Designing a minibinder against a thioredoxin domain-containing protein

The target was a thioredoxin domain-containing protein from Candidatus Aminicenantes bacterium.

Target sequence: MDERKTLKTICFHCGATNRFPAEAVAKGKRILCGRCHNALPEPGAVLDLSPERVYILVKNGGVPILFEFYSNECPHCLRMKPILERLARRRAGEIMVARVNVDQYPELASGYGINSVPTFIIVNRGTEIDRFSGSKEEMEFSLWVASRT

Starting binder: MIRKYEKKIRRQVKKLLKRIDRLLRRIEALGSPSTDYLHVEAKMFKEYLKQVKKNVKKYSEKEARYKIRIAKGAAKALTASFRKIAKAEAEN

Predicted starting complex, target first:
Amino acid sequence: MDERKTLKTICFHCGATNRFPAEAVAKGKRILCGRCHNALPEPGAVLDLSPERVYILVKNGGVPILFEFYSNECPHCLRMKPILERLARRRAGEIMVARVNVDQYPELASGYGINSVPTFIIVNRGTEIDRFSGSKEEMEFSLWVASRT
Amino acid sequence: MIRKYEKKIRRQVKKLLKRIDRLLRRIEALGSPSTDYLHVEAKMFKEYLKQVKKNVKKYSEKEARYKIRIAKGAAKALTASFRKIAKAEAEN
């Protein structure tokens, strides 16, 4: 990761957008939100979210967000997981990548009109830009995300 | 006999391949670590275009239009990202 690069993320506790140098992450420092002082999400991680955290990320709108709605017993979700993880690492500090377990949060899934898993949704500036259900090859998935973020 | 939309798709892919080759040259010339992810995505984009060209006869017209829509969006996004990074490097 380029140590001079500035990364962006959204605090899960207060919703503030935070900017910090990649150097701070590379040094293994715990990065705290400048507004509320809680720990920030790890850049490049695929984040499993509760409904409250989904709301916080969408409402903020300052960082493009890729959501996967998934279930525990989902072969296509398992196939897509390593693809999603590689994308998240590659786009660390550029986008946030999150997952929502539909078995755990069926009401949230229903509110987003999730009829099958996996379903991927891109939100940018608080607005849903595009979605699709099922799996894609890594090249097409990555380009779909790039074209929307 | 080659269908009309196949000829159109091949032409669009050829234009997009020229665009991505120019972008790759600009990325390599800048040589900034800040563009490493962009280099990876540009190479994936080039490979995607080659796959579309290779498989055009297998696509329905609807599938072909979708793949080109994705490719055009990616070309715009990658170019915009490069310009942003290049501007930031020039200011430092």

All structures and binding outcomes here were predicted by computer, not measured.

1. The first change was Tyr37Leu, in the binder's second helix, where the tyrosine lay against the target's Arg90, Arg91 and Glu94. The variant was predicted to bind far worse and could not be placed reliably. Leucine probably lacked the reach and flat face needed to cover those long side chains.

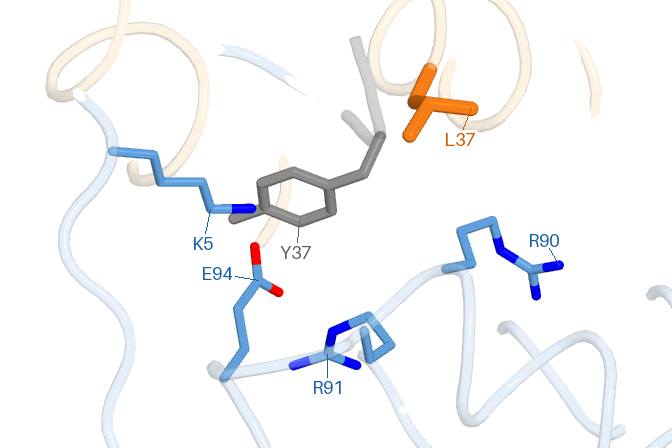
Tyr37Leu beside target Arg90, Arg91 and Glu94, with the old side chain gray, the new one orange and target residues blue. These views use one predicted model apiece and draw its polar contacts as dashes; only those that persist from model to model count as bonds in the text.

2. Ser34Ala changed a binder loop residue that hydrogen-bonded to the target's Asp2 through both side chain and backbone. It came out ahead in the prediction and became the running best. The alanine only grazed target Lys5, and binder Glu47 lost touch with target Met139, so the contacts did not explain the gain.

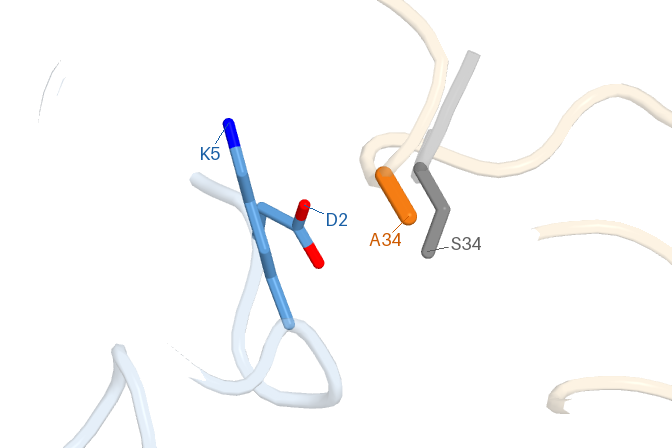
Ser34Ala with target Asp2 and Lys5.

3. Tyr37Lys again replaced the ring resting on the target's Arg90, Arg91 and Glu94. It scored far below the running best, with no dependable model of the complex. A positive charge beside two arginines may have hurt, but since leucine also failed, loss of the tyrosine itself was the simpler explanation.

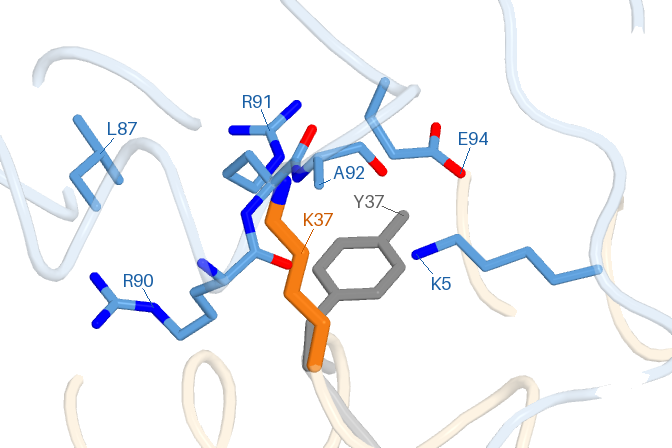
Tyr37Lys, overlaid on the earlier pose, near target Arg90, Arg91 and Glu94.

4. Val40Glu altered a second-helix residue that leaned on the target's Arg90. It was predicted to bind worse. The glutamate still touched Arg90 but formed no salt bridge, and binder Glu47 regained target Met139. The new charge may have paid for leaving water without earning an ion pair.

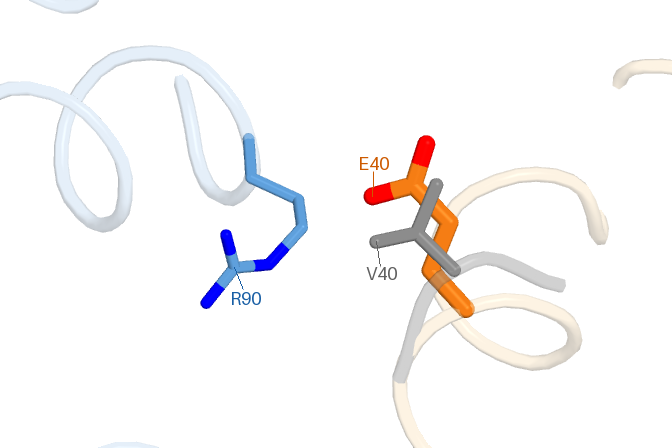
Val40Glu beside target Arg90.

5. This round combined Phe45Val, Tyr48Lys and Gln51Tyr in the second helix. Phe45 had covered the target's Leu143, Tyr48 had met Glu140 and Leu143, and Gln51 had brushed Met139. The variant came out far behind in the prediction, its placement uncertain. Stripping two rings from Leu143 was a plausible cause, though no change was tested alone.

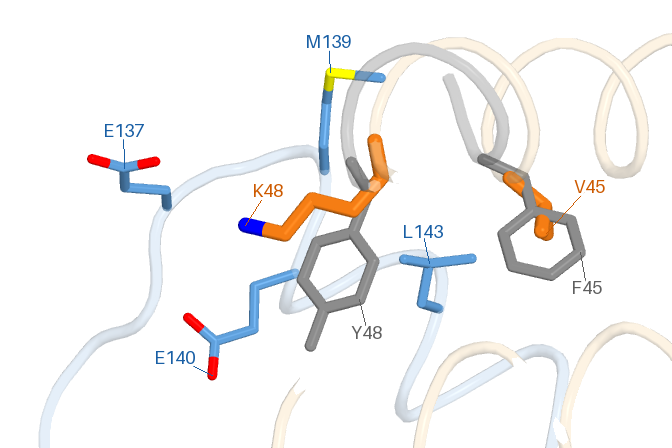
Tyr48Lys and Phe45Val near target Met139, Glu140 and Leu143.

6. Next came Gln51Ile with two third-helix changes, Tyr66Arg and Lys67Glu. Gln51 had lightly touched the target's Met139, Tyr66 had hydrogen-bonded to Lys136, and Lys67 had formed a salt bridge with Glu140. The trio scored far below the running best and gave no trustworthy complex. Both third-helix changes would face like charges, which may have contributed.

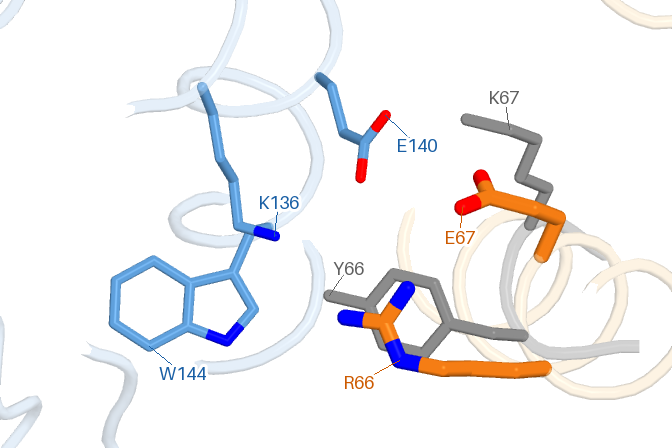
Tyr66Arg and Lys67Glu, overlaid on the earlier pose, with target Lys136, Glu140 and Trp144.

7. Glu41Arg reversed the charge of a second-helix residue that lay along the target's Arg90 and formed a salt bridge with it. The variant was predicted to bind far worse, and no reliable arrangement emerged. An attraction had presumably become a repulsion in an already positive patch.

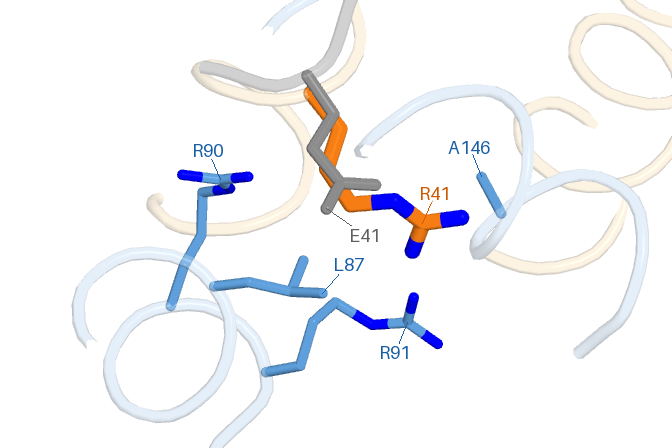
Glu41Arg, overlaid on the earlier pose, near target Arg90 and Arg91.

8. Lys67Thr replaced the binder lysine paired with the target's Glu140. It came out far behind in the prediction, with the binding mode unresolved. Short, neutral threonine could not keep the salt bridge, whose loss could also account for round 6.

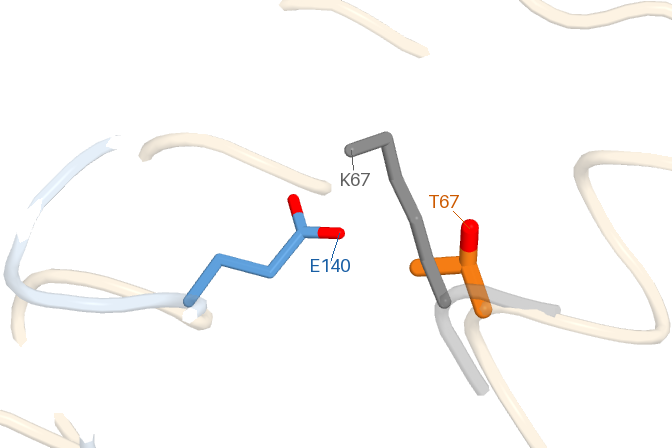
Lys67Thr, overlaid on the earlier pose, opposite target Glu140.

9. Asn92Gln lengthened the binder's last residue, which had only skimmed the target's Arg4. It scored about level with the running best and was not kept. The glutamine brushed target Asp2 instead, while binder Ala34 settled against target Lys5. Such fringe contacts seemed to matter little.

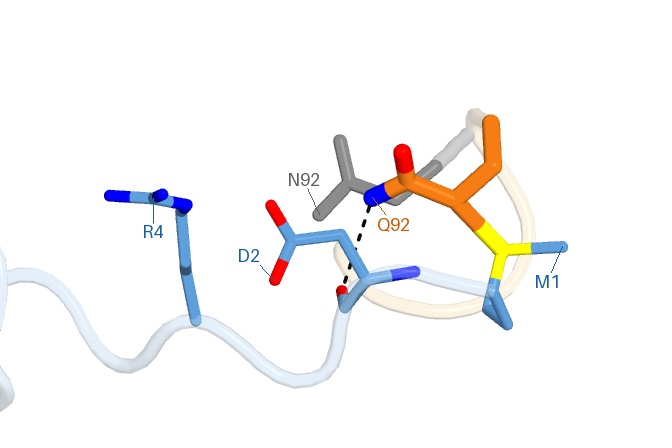
Asn92Gln with target Met1, Asp2 and Arg4.

10. Ala34Ser was tried with Ala71Leu and Arg83Lys. Ala34 had grazed the target's Lys5, while the other two, in the third helix, had no lasting target contact. The variant was predicted to bind far worse and could not be positioned with confidence. Restoring serine undid round 2, but the starting design had tolerated it, so another change probably contributed, perhaps a bulky Leu71 disturbing the binder's fold.

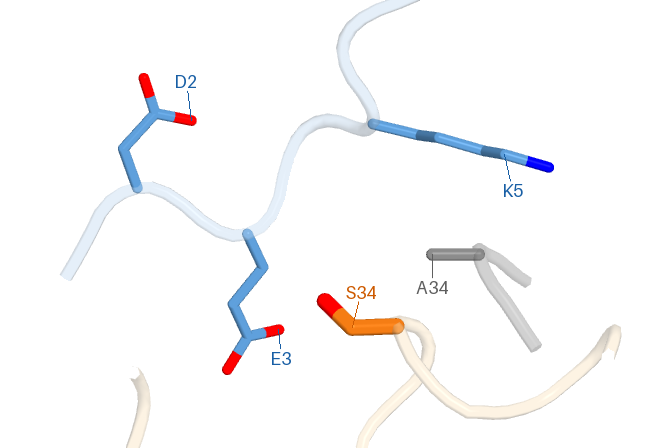
Ala34Ser near target Asp2, Glu3 and Lys5.

11. Ala77Asn changed a third-helix residue that just reached the target's Ala146 and Ser147. It scored far above the running best and took its place. The asparagine hydrogen-bonded to the backbone of both residues, at the end of a target helix, where exposed carbonyls often lack partners. This capping likely drove the gain. Binder Tyr48 also gained a hydrogen bond to target Glu140, and binder Ile70 shifted from Leu143 and Trp144 to Glu140.

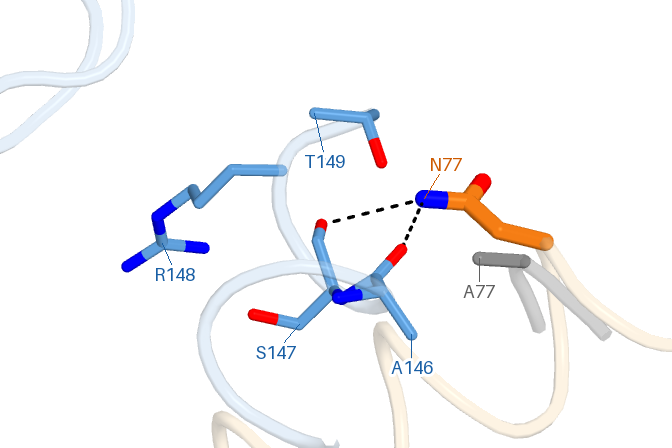
Ala77Asn beside target Ala146, Ser147, Arg148 and Thr149.

12. Tyr66Ile removed the binder hydroxyl that hydrogen-bonded to the target's Lys136. It came out behind in the prediction. The isoleucine found no steady partner, and binder Tyr48 lost its bond to target Glu140, although Ile70 recovered target Leu143. Tyrosine's length and polar tip apparently helped secure this edge.

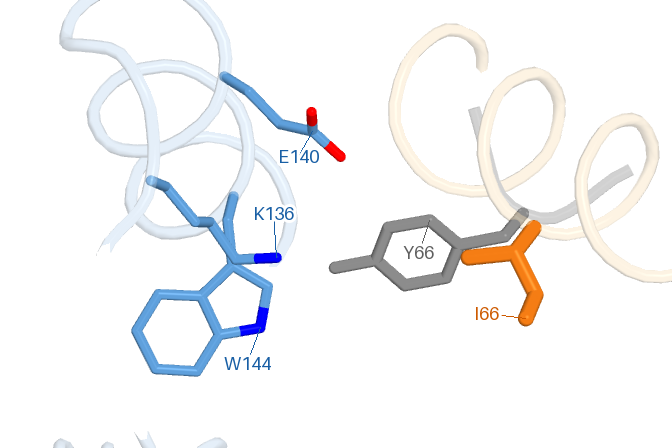
Tyr66Ile with target Lys136, Glu140 and Trp144.

13. Asn92Gln was tried on the newer running best, where the asparagine still brushed the target's Arg4. The prediction was essentially unchanged, and asparagine stayed. The glutamine made no persistent target contact, again suggesting that the binder's tip contributed little.

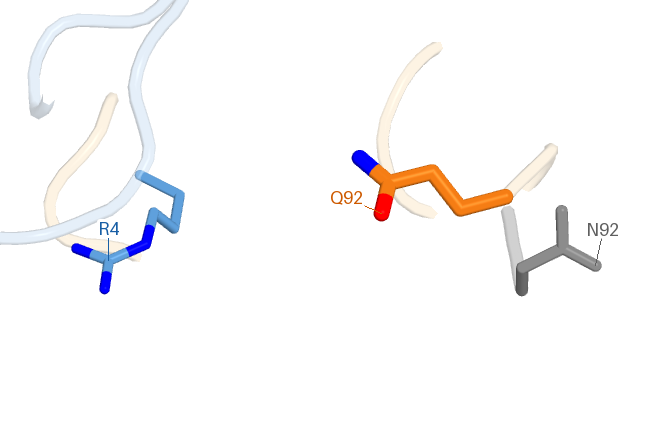
Asn92Gln near target Arg4.

14. This round joined Val40Glu, Phe45Leu and Leu78Arg. Val40 had rested on the target's Arg90 and Phe45 on Leu143, while Leu78, in the third helix, had no regular target contact. The variant was predicted to bind better, and all three changes were carried forward. Glu40 and Leu45 kept their predecessors' partners. Arg78 lay against target Ala146 and hydrogen-bonded to the backbone of Thr149, despite approaching the like-charged Arg91. Binder Met44 traded target Glu138 for Ser142, and Ile70 regained Leu143 and Trp144. Arg78's extra reach was a plausible source of the gain, especially as Val40Glu alone had lost in round 4, but it was never isolated.

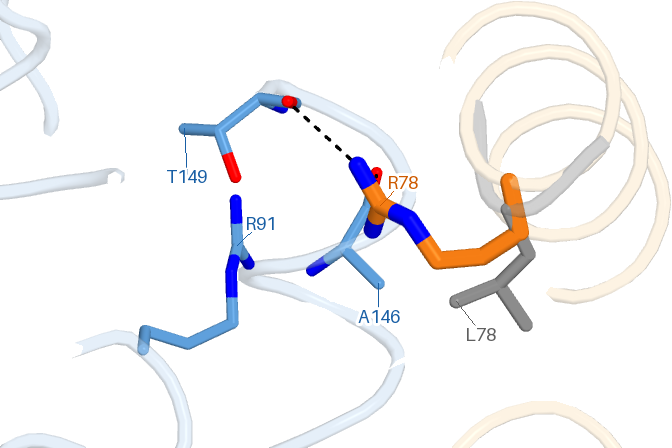
Leu78Arg with target Arg91, Ala146 and Thr149.

15. Tyr48Phe was combined with Val56Ile and Arg69Glu. Tyr48 had hydrogen-bonded to the target's Glu140 and lain against it and Leu143; Val56 and Arg69 had no steady target partners. The variant came out about even in the prediction and was set aside. Phe48 lost the hydrogen bond but added target Met139, Glu69 formed a salt bridge with target Arg148, and Ile56 stayed clear. Binder Ile70 lost Leu143 and Trp144, and Ala34 lost a backbone bond to target Asp2. Gains and losses may have cancelled.

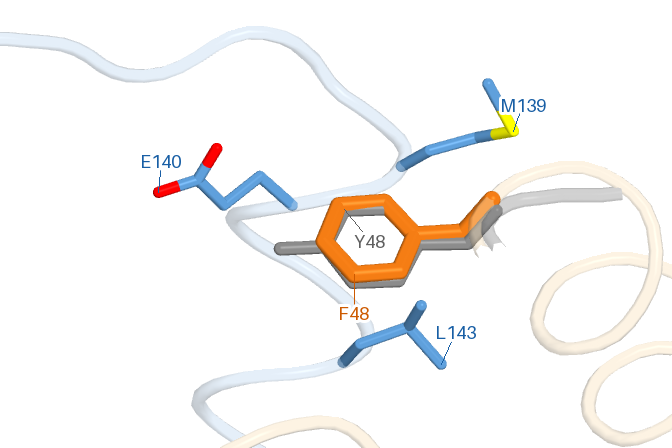
Tyr48Phe beside target Met139, Glu140 and Leu143.

16. Ala34Trp, Tyr66Leu and Ala74Leu were made together. Ala34's backbone had bonded to the target's Asp2, Tyr66 had bonded to Lys136, and Ala74, in the third helix, had sat against Ala146. The variant scored far below the running best and yielded no credible complex. Crowding at the two alanine sites or loss of the tyrosine's bond could each have contributed.

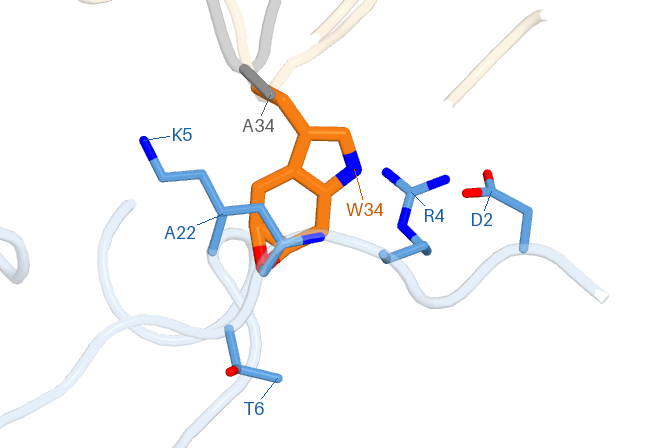
Ala34Trp near target Asp2, Arg4 and Lys5.

The best design overall came from round 14 and carried Ser34Ala, Val40Glu, Phe45Leu, Ala77Asn and Leu78Arg. It was predicted to bind far better than the start, with a confidently modelled interface.

Final binder: MIRKYEKKIRRQVKKLLKRIDRLLRRIEALGSPATDYLHEEAKMLKEYLKQVKKNVKKYSEKEARYKIRIAKGAAKNRTASFRKIAKAEAEN

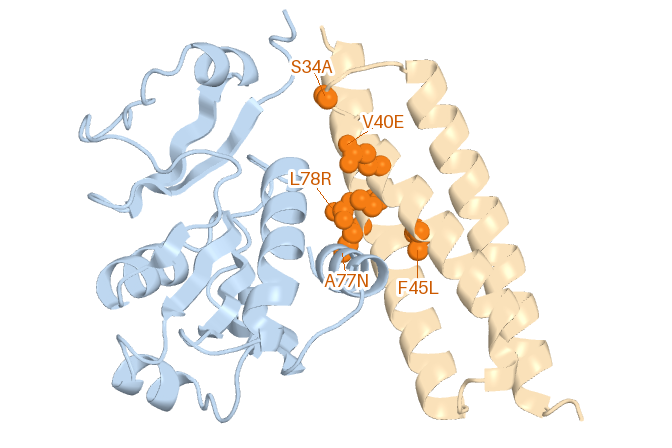
The final complex, with the target pale blue, the binder pale orange and side chains differing from the start as orange spheres.

The predictions favored a hydrophobic center flanked by matched polar contacts. Binder Met44, Leu45, Tyr48 and Ile70 covered the target's Leu143 and its neighbors. At the target's Arg90, Arg91 and Glu94, the preference was for tyrosine at binder position 37 and an acid at 41. On the other flank, it was for lysine at 67 to pair with target Glu140 and tyrosine at 66 to reach Lys136. The largest predicted gain came from asparagine at 77, bonding to the backbone at the end of the target's last helix; arginine at 78 may have added to that grip. Alanine was preferred to serine at 34, while the binder's last position seemed to matter little.

The predictions argued against replacing either anchoring tyrosine, 37 or 66, and against breaking the salt bridges at 41 and 67. Less certainly, since these changes came only in groups, they discouraged bulk at 34, 71 and 74 and thinning the hydrophobic cover over the target's Leu143.